We start with a minibinder of 63 residues, modelled with its two helices lying against a largely helical patch of membrane dipeptidase.

Here is the target: MKVVDFHCDVLCKLLLDEHLTFQDSKPGSLDVTYERLKAAGTVLQTFAIYIPESLNGRLEPILESVDRFYQQVLACKDMMLVRSAQDLELCLKTGKIGALLSLEGVDGLQGQISMLRILQQLGIRAAGLTWNHANWAADGAMEPRGGGLTAAGRRFVEECNKLDIMVDVSHLSERAFWDVAELSQKPFLASHSNARAICDHPRNLNDRQIVEIINKDGMLGITFVPWFVSGAETVVIDDLLRHIEHICELGGEKHIMLGSDFDGIDRYIGGLSHPGELSSLTDALLKRYTSLQTEQFMSGNALRFLRSNLPVC

And here is the starting design: QDYGFREMTDEELIAFVEEYLELNAERRAAAGYDSPEDRQEIREEAEFTLRILRRILEGRRRR

The predicted pose of the binder on its target:
Amino acid sequence: MKVVDFHCDVLCKLLLDEHLTFQDSKPGSLDVTYERLKAAGTVLQTFAIYIPESLNGRLEPILESVDRFYQQVLACKDMMLVRSAQDLELCLKTGKIGALLSLEGVDGLQGQISMLRILQQLGIRAAGLTWNHANWAADGAMEPRGGGLTAAGRRFVEECNKLDIMVDVSHLSERAFWDVAELSQKPFLASHSNARAICDHPRNLNDRQIVEIINKDGMLGITFVPWFVSGAETVVIDDLLRHIEHICELGGEKHIMLGSDFDGIDRYIGGLSHPGELSSLTDALLKRYTSLQTEQFMSGNALRFLRSNLPVC
Amino acid sequence: QDYGFREMTDEELIAFVEEYLELNAERRAAAGYDSPEDRQEIREEAEFTLRILRRILEGRRRR
């Protein structure tokens, strides 16, 4: 079964450890490896640029992450950069794994919207404005004041729309989410957020937010972060399926994709610790859903969204 | 439909980043970061940024 995954943090690990390689890393060093993506039947993997707090606020680590993406990920024989709908179709036709580059937090752009244009030219196709706290563009979900977009954050969203960069609302405060929903002229996505009705965490989306994404023809990346799935000490795949069922009850069956957060976590849902174990999720879904619905959740919904929201060429 | 999208040449990308780095240096000086030490640090950051960019673009050509 084809797989699309819209969030992993491989690039942060490659940034922080110059001895890691994407192609030749030992088991346990990376969750997402070239071999595991091949074995999973992955057709597209999004690679997020996340800069840890100790390095955050500077442009250099972002460019270093782009460099590591080119040197390590795109160097793999069967990987190709996806910048357009044409690239995506070529990827599917040739059986290559599409690599899509995203930005998770814009602190390092220092309010300079012009640098987004450079990153777009270097391959960025999705951008989230914050991690968990406030920056020059917006407040994140863990920021106590819960503010929305700044004036500069609004200009950033407008620039994303002009550049065909998909806006990612994961990590945003609820107020910033609603500001994006009002402002954006294009569909937007939550790359890795679950349902707050099922697991009451600030990183998860309430039902109004989920319905807004559905109504705007956006996408919801179901994430494998155990504490965004359940408050239980041990989290299993059935706990994750409760989020999928809830979103389907809200009318979101065609708006669910995956946002694993592999390499961004160090505790896992039982049986879901890397891409090579995604067959366990597929098997669990097939017990509750048709094979068409399961294919839609694993890849089909994301591919439909990407065809419509990437630049044509 | 492709609002604002245009592929730049490597030379255009380098020139655009050089202009950004000059404006950033001016902004930081105006904000009070203009000691000899500050100017040297800003210069070193700019040189590093351009070196990384050239390495990215070289890797892109090989593909």

Every structure and binding outcome you will meet is computed, and none is measured.

On the binder's first helix, L13, F16 and V17 gather around the target's I118. On the second, I52, L53 and I56 cover the target's L63, V66, Y70 and L122, while R55 forms a salt bridge with the target's D67. The binder's opening loop makes backbone hydrogen bonds to the target's Q121, and its tail reaches the target's L74. We compare each round with the best design so far, the baseline, and all mutations are on the binder.

## Round 1: R6T, R27L, T49V

With R6T, R27L and T49V, the binder is predicted to hold the target about as tightly as the baseline. In the opening loop, T6 keeps the backbone hydrogen bond to the target's Q121. On the helices, L27 gives up a glancing contact with the target's Q110 and Q112, while V49 settles against the target's L63. We keep none of them.

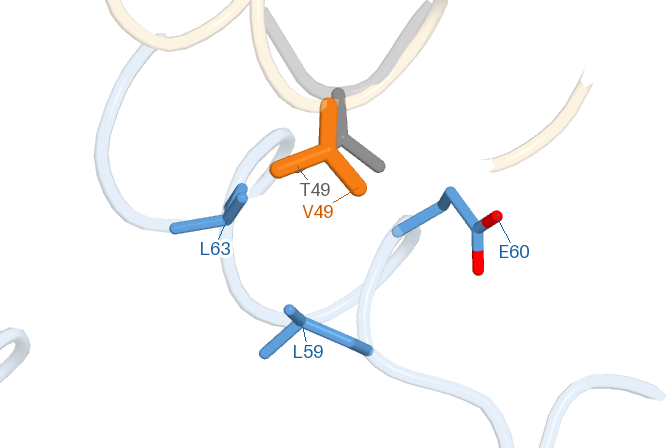
T49V beside the target's L59, E60 and L63, with the old side chain gray, the new one orange and target residues blue. These views use one predicted model apiece and draw its polar contacts as dashes; the description keeps to bonds found in a majority of the models.

## Round 2: F16V

For F16V, predicted affinity rises far above the baseline. On the first helix, phenylalanine touches the target's S114 and I118, whereas valine keeps only I118. The binder's Y20 now reaches the target's L59 and hydrogen-bonds to its Q110, although the binder's R60 loses a hydrogen bond. Removing the bulky ring plausibly lets this helix seat better. F16V joins the baseline.

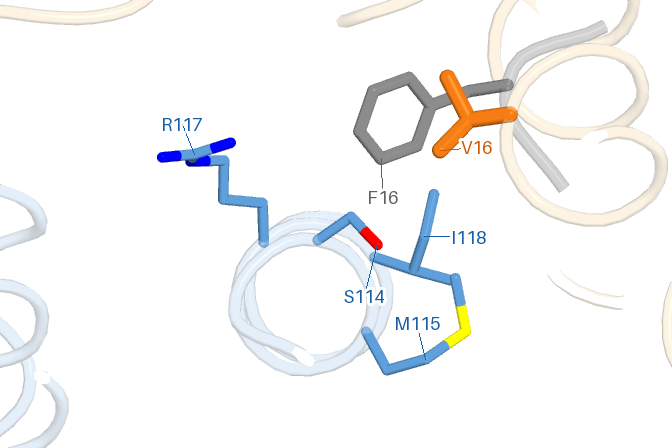
F16V with the target's S114, M115, R117 and I118.

## Round 3: M8T

Under M8T, the interaction is expected to be disfavoured. This loop position keeps its backbone hydrogen bond to the target's Q121, but threonine no longer lies against that residue as methionine does. The binder's T49 also loses a hydrogen bond to the target's E60. Methionine's reach seems to outweigh the contacts gained by the binder's R60 and R63, and M8 stays.

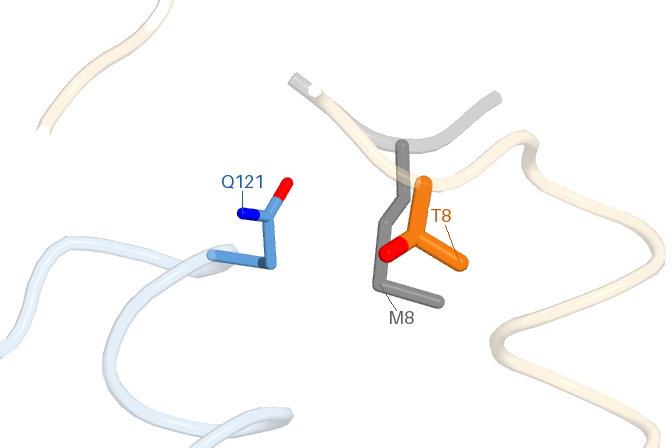
M8T next to the target's Q121.

## Round 4: I52Q

As for I52Q, modelled binding is impaired. On the second helix, isoleucine rests against the target's L63 and E64. Glutamine still touches L63, and it adds hydrogen bonds to the target's E64 and E60 backbone. Why doesn't that help? Probably those bonds fail to repay the cost of taking a polar amide out of water. We keep I52.

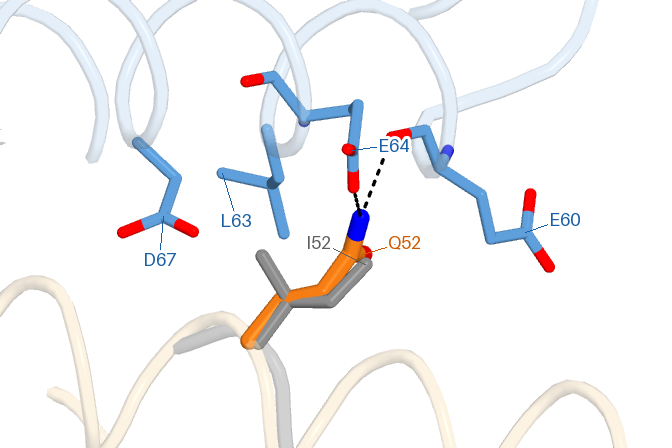
I52Q among the target's E60, L63, E64 and D67.

## Round 5: N24M

With N24M, the binder is predicted to bind more tightly. Asparagine, on the first helix, only grazes the target's Q110, while methionine lies against it. The binder's L23 also meets the target's Q112. A longer, nonpolar side chain appears to suit this target loop, even though the binder's Y20 loses its hydrogen bond there. We carry N24M forward.

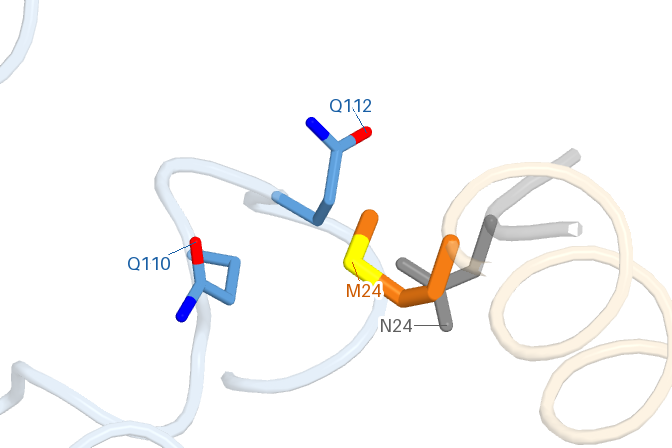
N24M near the target's Q110 and Q112.

## Round 6: R6Q

For R6Q, computed affinity roughly matches the baseline. The hydrogen bond to the target's Q121 comes from the binder's backbone, which likely explains why arginine, glutamine and the earlier threonine all serve. The baseline stands.

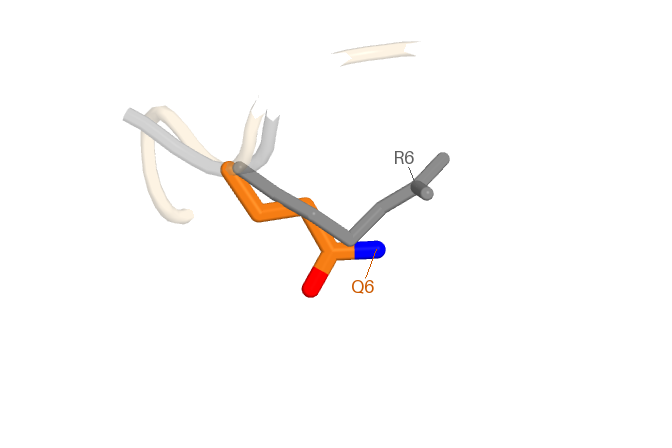
R6Q, with no target residue close enough to be drawn.

## Round 7: V17W

Under V17W, the interaction is predicted to be strongly disfavoured. Valine sits against the target's I118, and tryptophan reaches its L59, L63 and M115 as well. But the binder's nearby Y20 loses both its hydrogen bond to the target's G108 backbone and its contact with the target's Q110. The large ring may be crowding the first helix out of position. V17 stays.

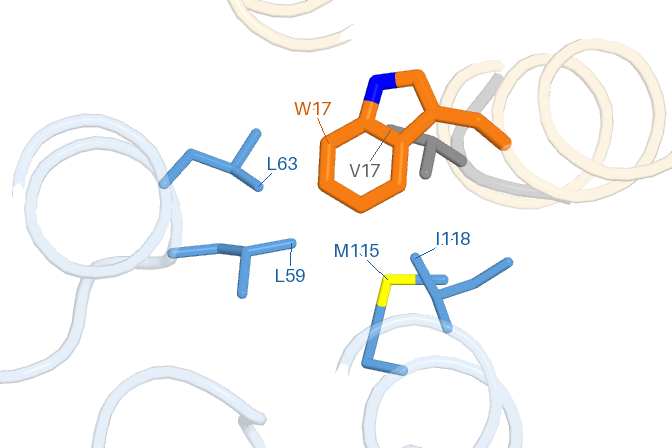
V17W among the target's L59, L63, M115 and I118.

## Round 8: I52V

As for I52V, predicted binding is essentially unchanged. Valine meets the target's L63 and E64 just as isoleucine does. Set beside glutamine, this suggests that nonpolar character matters more here than exact size. The baseline keeps isoleucine.

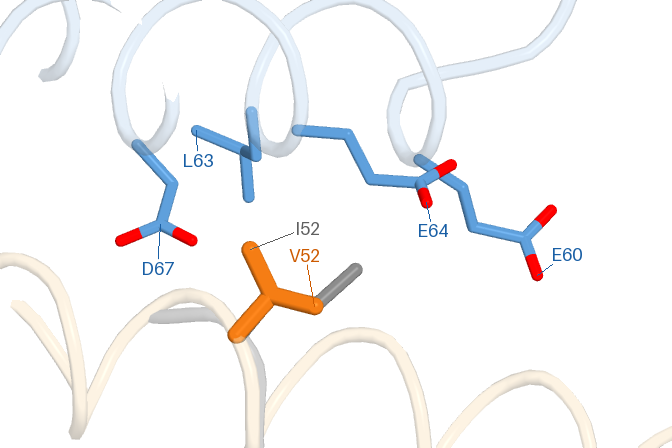
I52V with the target's E60, L63, E64 and D67.

## Round 9: F5I, E7Q, R60Y

With F5I, E7Q and R60Y, the binder is expected to bind much like the baseline. In the opening loop, position 5 trades the target's P311 and C313 for its L163, and position 7 still only brushes the target's Q121. On the second helix, Y60 replaces a marginal arginine contact, leaning on the target's Y70 and R83 and hydrogen-bonding to its R83 and Q121 backbone. Meanwhile, the binder's I56 loses touch with the target's Y70. Gains and losses may cancel, and we carry nothing forward.

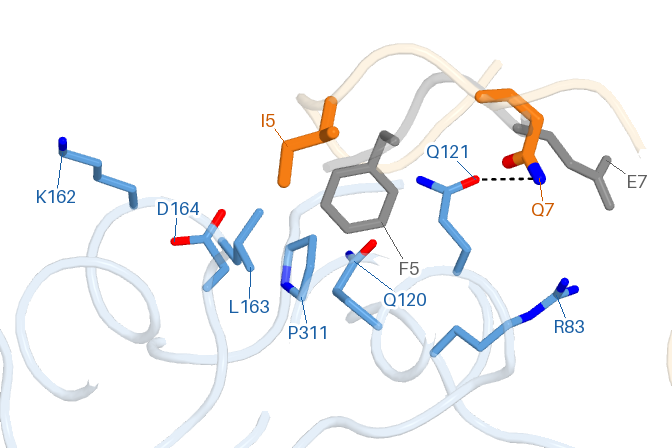
F5I and E7Q, with target residues including Q121, L163 and P311.

## Round 10: R63Y

For R63Y, modelled affinity stays about level. At the binder's tail, arginine touches the target's L74 and hydrogen-bonds to its Y70 backbone. Tyrosine gives up that bond and spreads over the target's Y70, L74 and A75. It looks like an even trade, and the baseline holds.

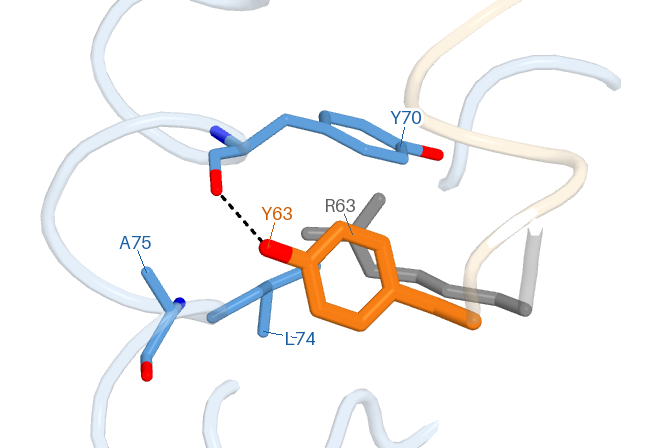
R63Y beside the target's Y70, L74 and A75.

## Round 11: I56R

Under I56R, the computed interaction is heavily disfavoured. On the second helix, isoleucine nestles among the target's L63, V66, D67, Y70 and L122. The arginine variant cannot be placed reliably, so we have no new contacts to read. Presumably a long, charged side chain fits poorly in this mostly hydrophobic pocket. We keep I56.

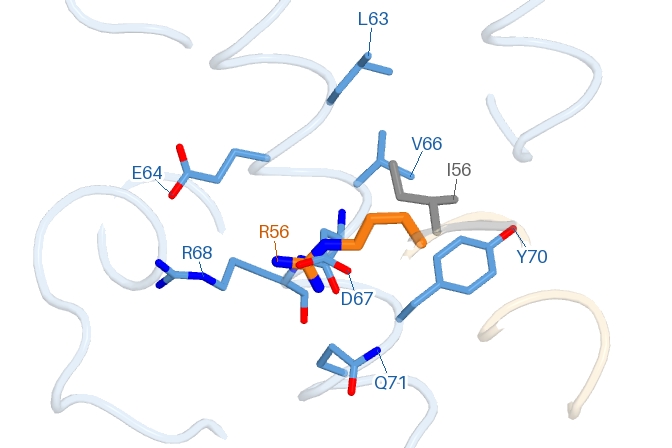
I56R laid onto the earlier design's pose, with target residues including L63, V66, D67 and Y70.

## Round 12: F5V

Turning to F5V, predicted binding is about the same. This loop residue leaves the target's P311 and C313 for its Q120 and L163, and the binder's G4 loses a backbone hydrogen bond to that Q120. As with isoleucine, the loop seems to find another comparable resting place. F5 stays.

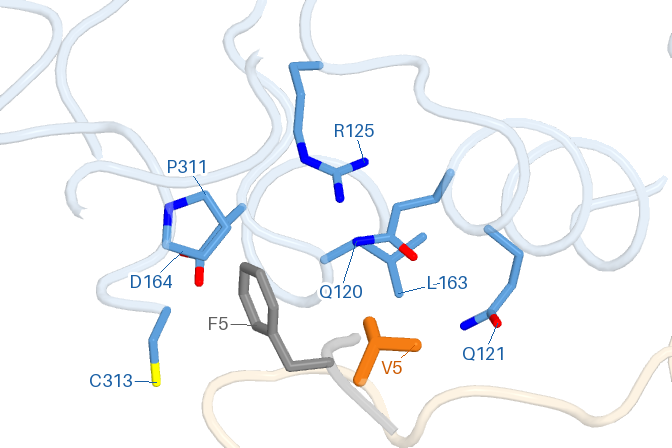
F5V, with target residues including Q120, L163, P311 and C313.

## Round 13: L13I, F48R, R63Q

With L13I, F48R and R63Q, the binder is predicted to grip more tightly. On the first helix, I13 keeps leucine's contacts with the target's I118 and Q121. On the second, R48 touches the target's E60 as phenylalanine does and adds a salt bridge, though it sits near the target's like-charged R58. The binder's E45 pairs with that R58 while nearing the target's E60. At the tail, Q63 loses arginine's hydrogen bond but rests on the target's Y70, L74 and L81. Better charge pairing could contribute, but we cannot credit any single mutation. All three join the baseline.

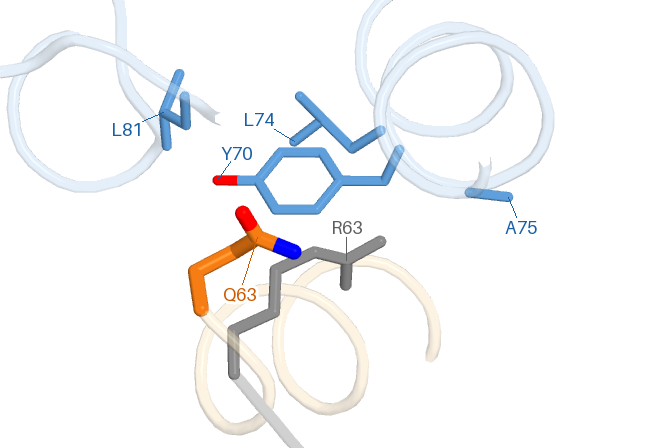
R63Q with the target's Y70, L74, A75 and L81.

## Round 14: Q1F, R48Q, R60K

For Q1F, R48Q and R60K, expected affinity is close to the baseline's. Position 1, at the loop's tip, makes no lasting contact either way, and K60 meets the target's Y70 as arginine does. Q48 still touches the target's E60, but the salt bridges from binder positions 45 and 48 disappear, along with their like-charge encounters. Those bridges may therefore be dispensable, though the other mutations could mask a cost. The baseline stands.

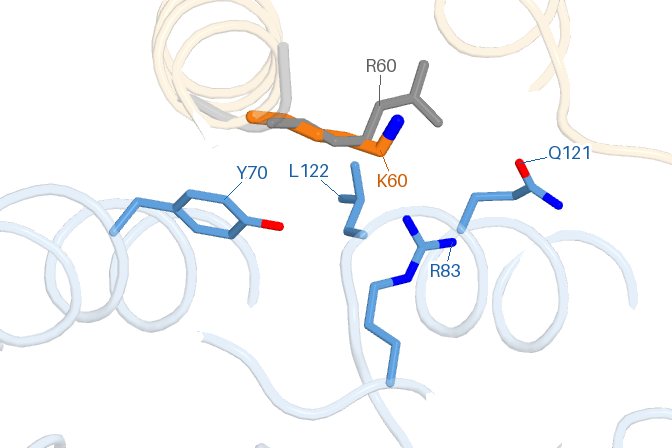
R60K near the target's Y70, R83, Q121 and L122.

## What this target wants

The best design of the series comes from round 13 and carries L13I, F16V, N24M, F48R and R63Q. Its interface is modelled with confidence, and its predicted binding is far better than the starting design's.

Here is its sequence: QDYGFREMTDEEIIAVVEEYLELMAERRAAAGYDSPEDRQEIREEAERTLRILRRILEGRRRQ

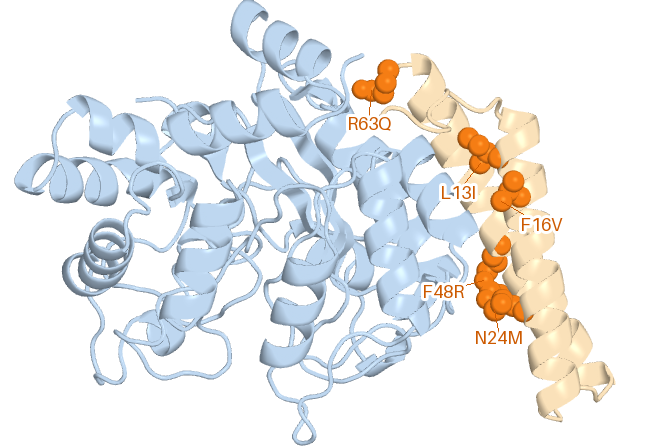
The final complex, with the target pale blue, the binder pale orange and side chains that differ from the start as orange spheres.

So what do the predictions favour? On the binder's first helix, they favour compact hydrophobic residues at 13, 16 and 17 around the target's I118, with Y20 hydrogen-bonded to the target's G108 backbone and M24 against the target's Q110. On the second, they favour isoleucine or valine at 52 and isoleucine at 56, beside the salt bridge from R55 to the target's D67. In the opening loop, they favour methionine at 8 and backbone hydrogen bonds to the target's Q121.

Binder positions 5, 6, 60 and 63 look tolerant. What the predictions warn against is aromatic bulk at 16 or 17, a short polar residue at 8, a polar amide at 52 and a long, charged side chain at 56.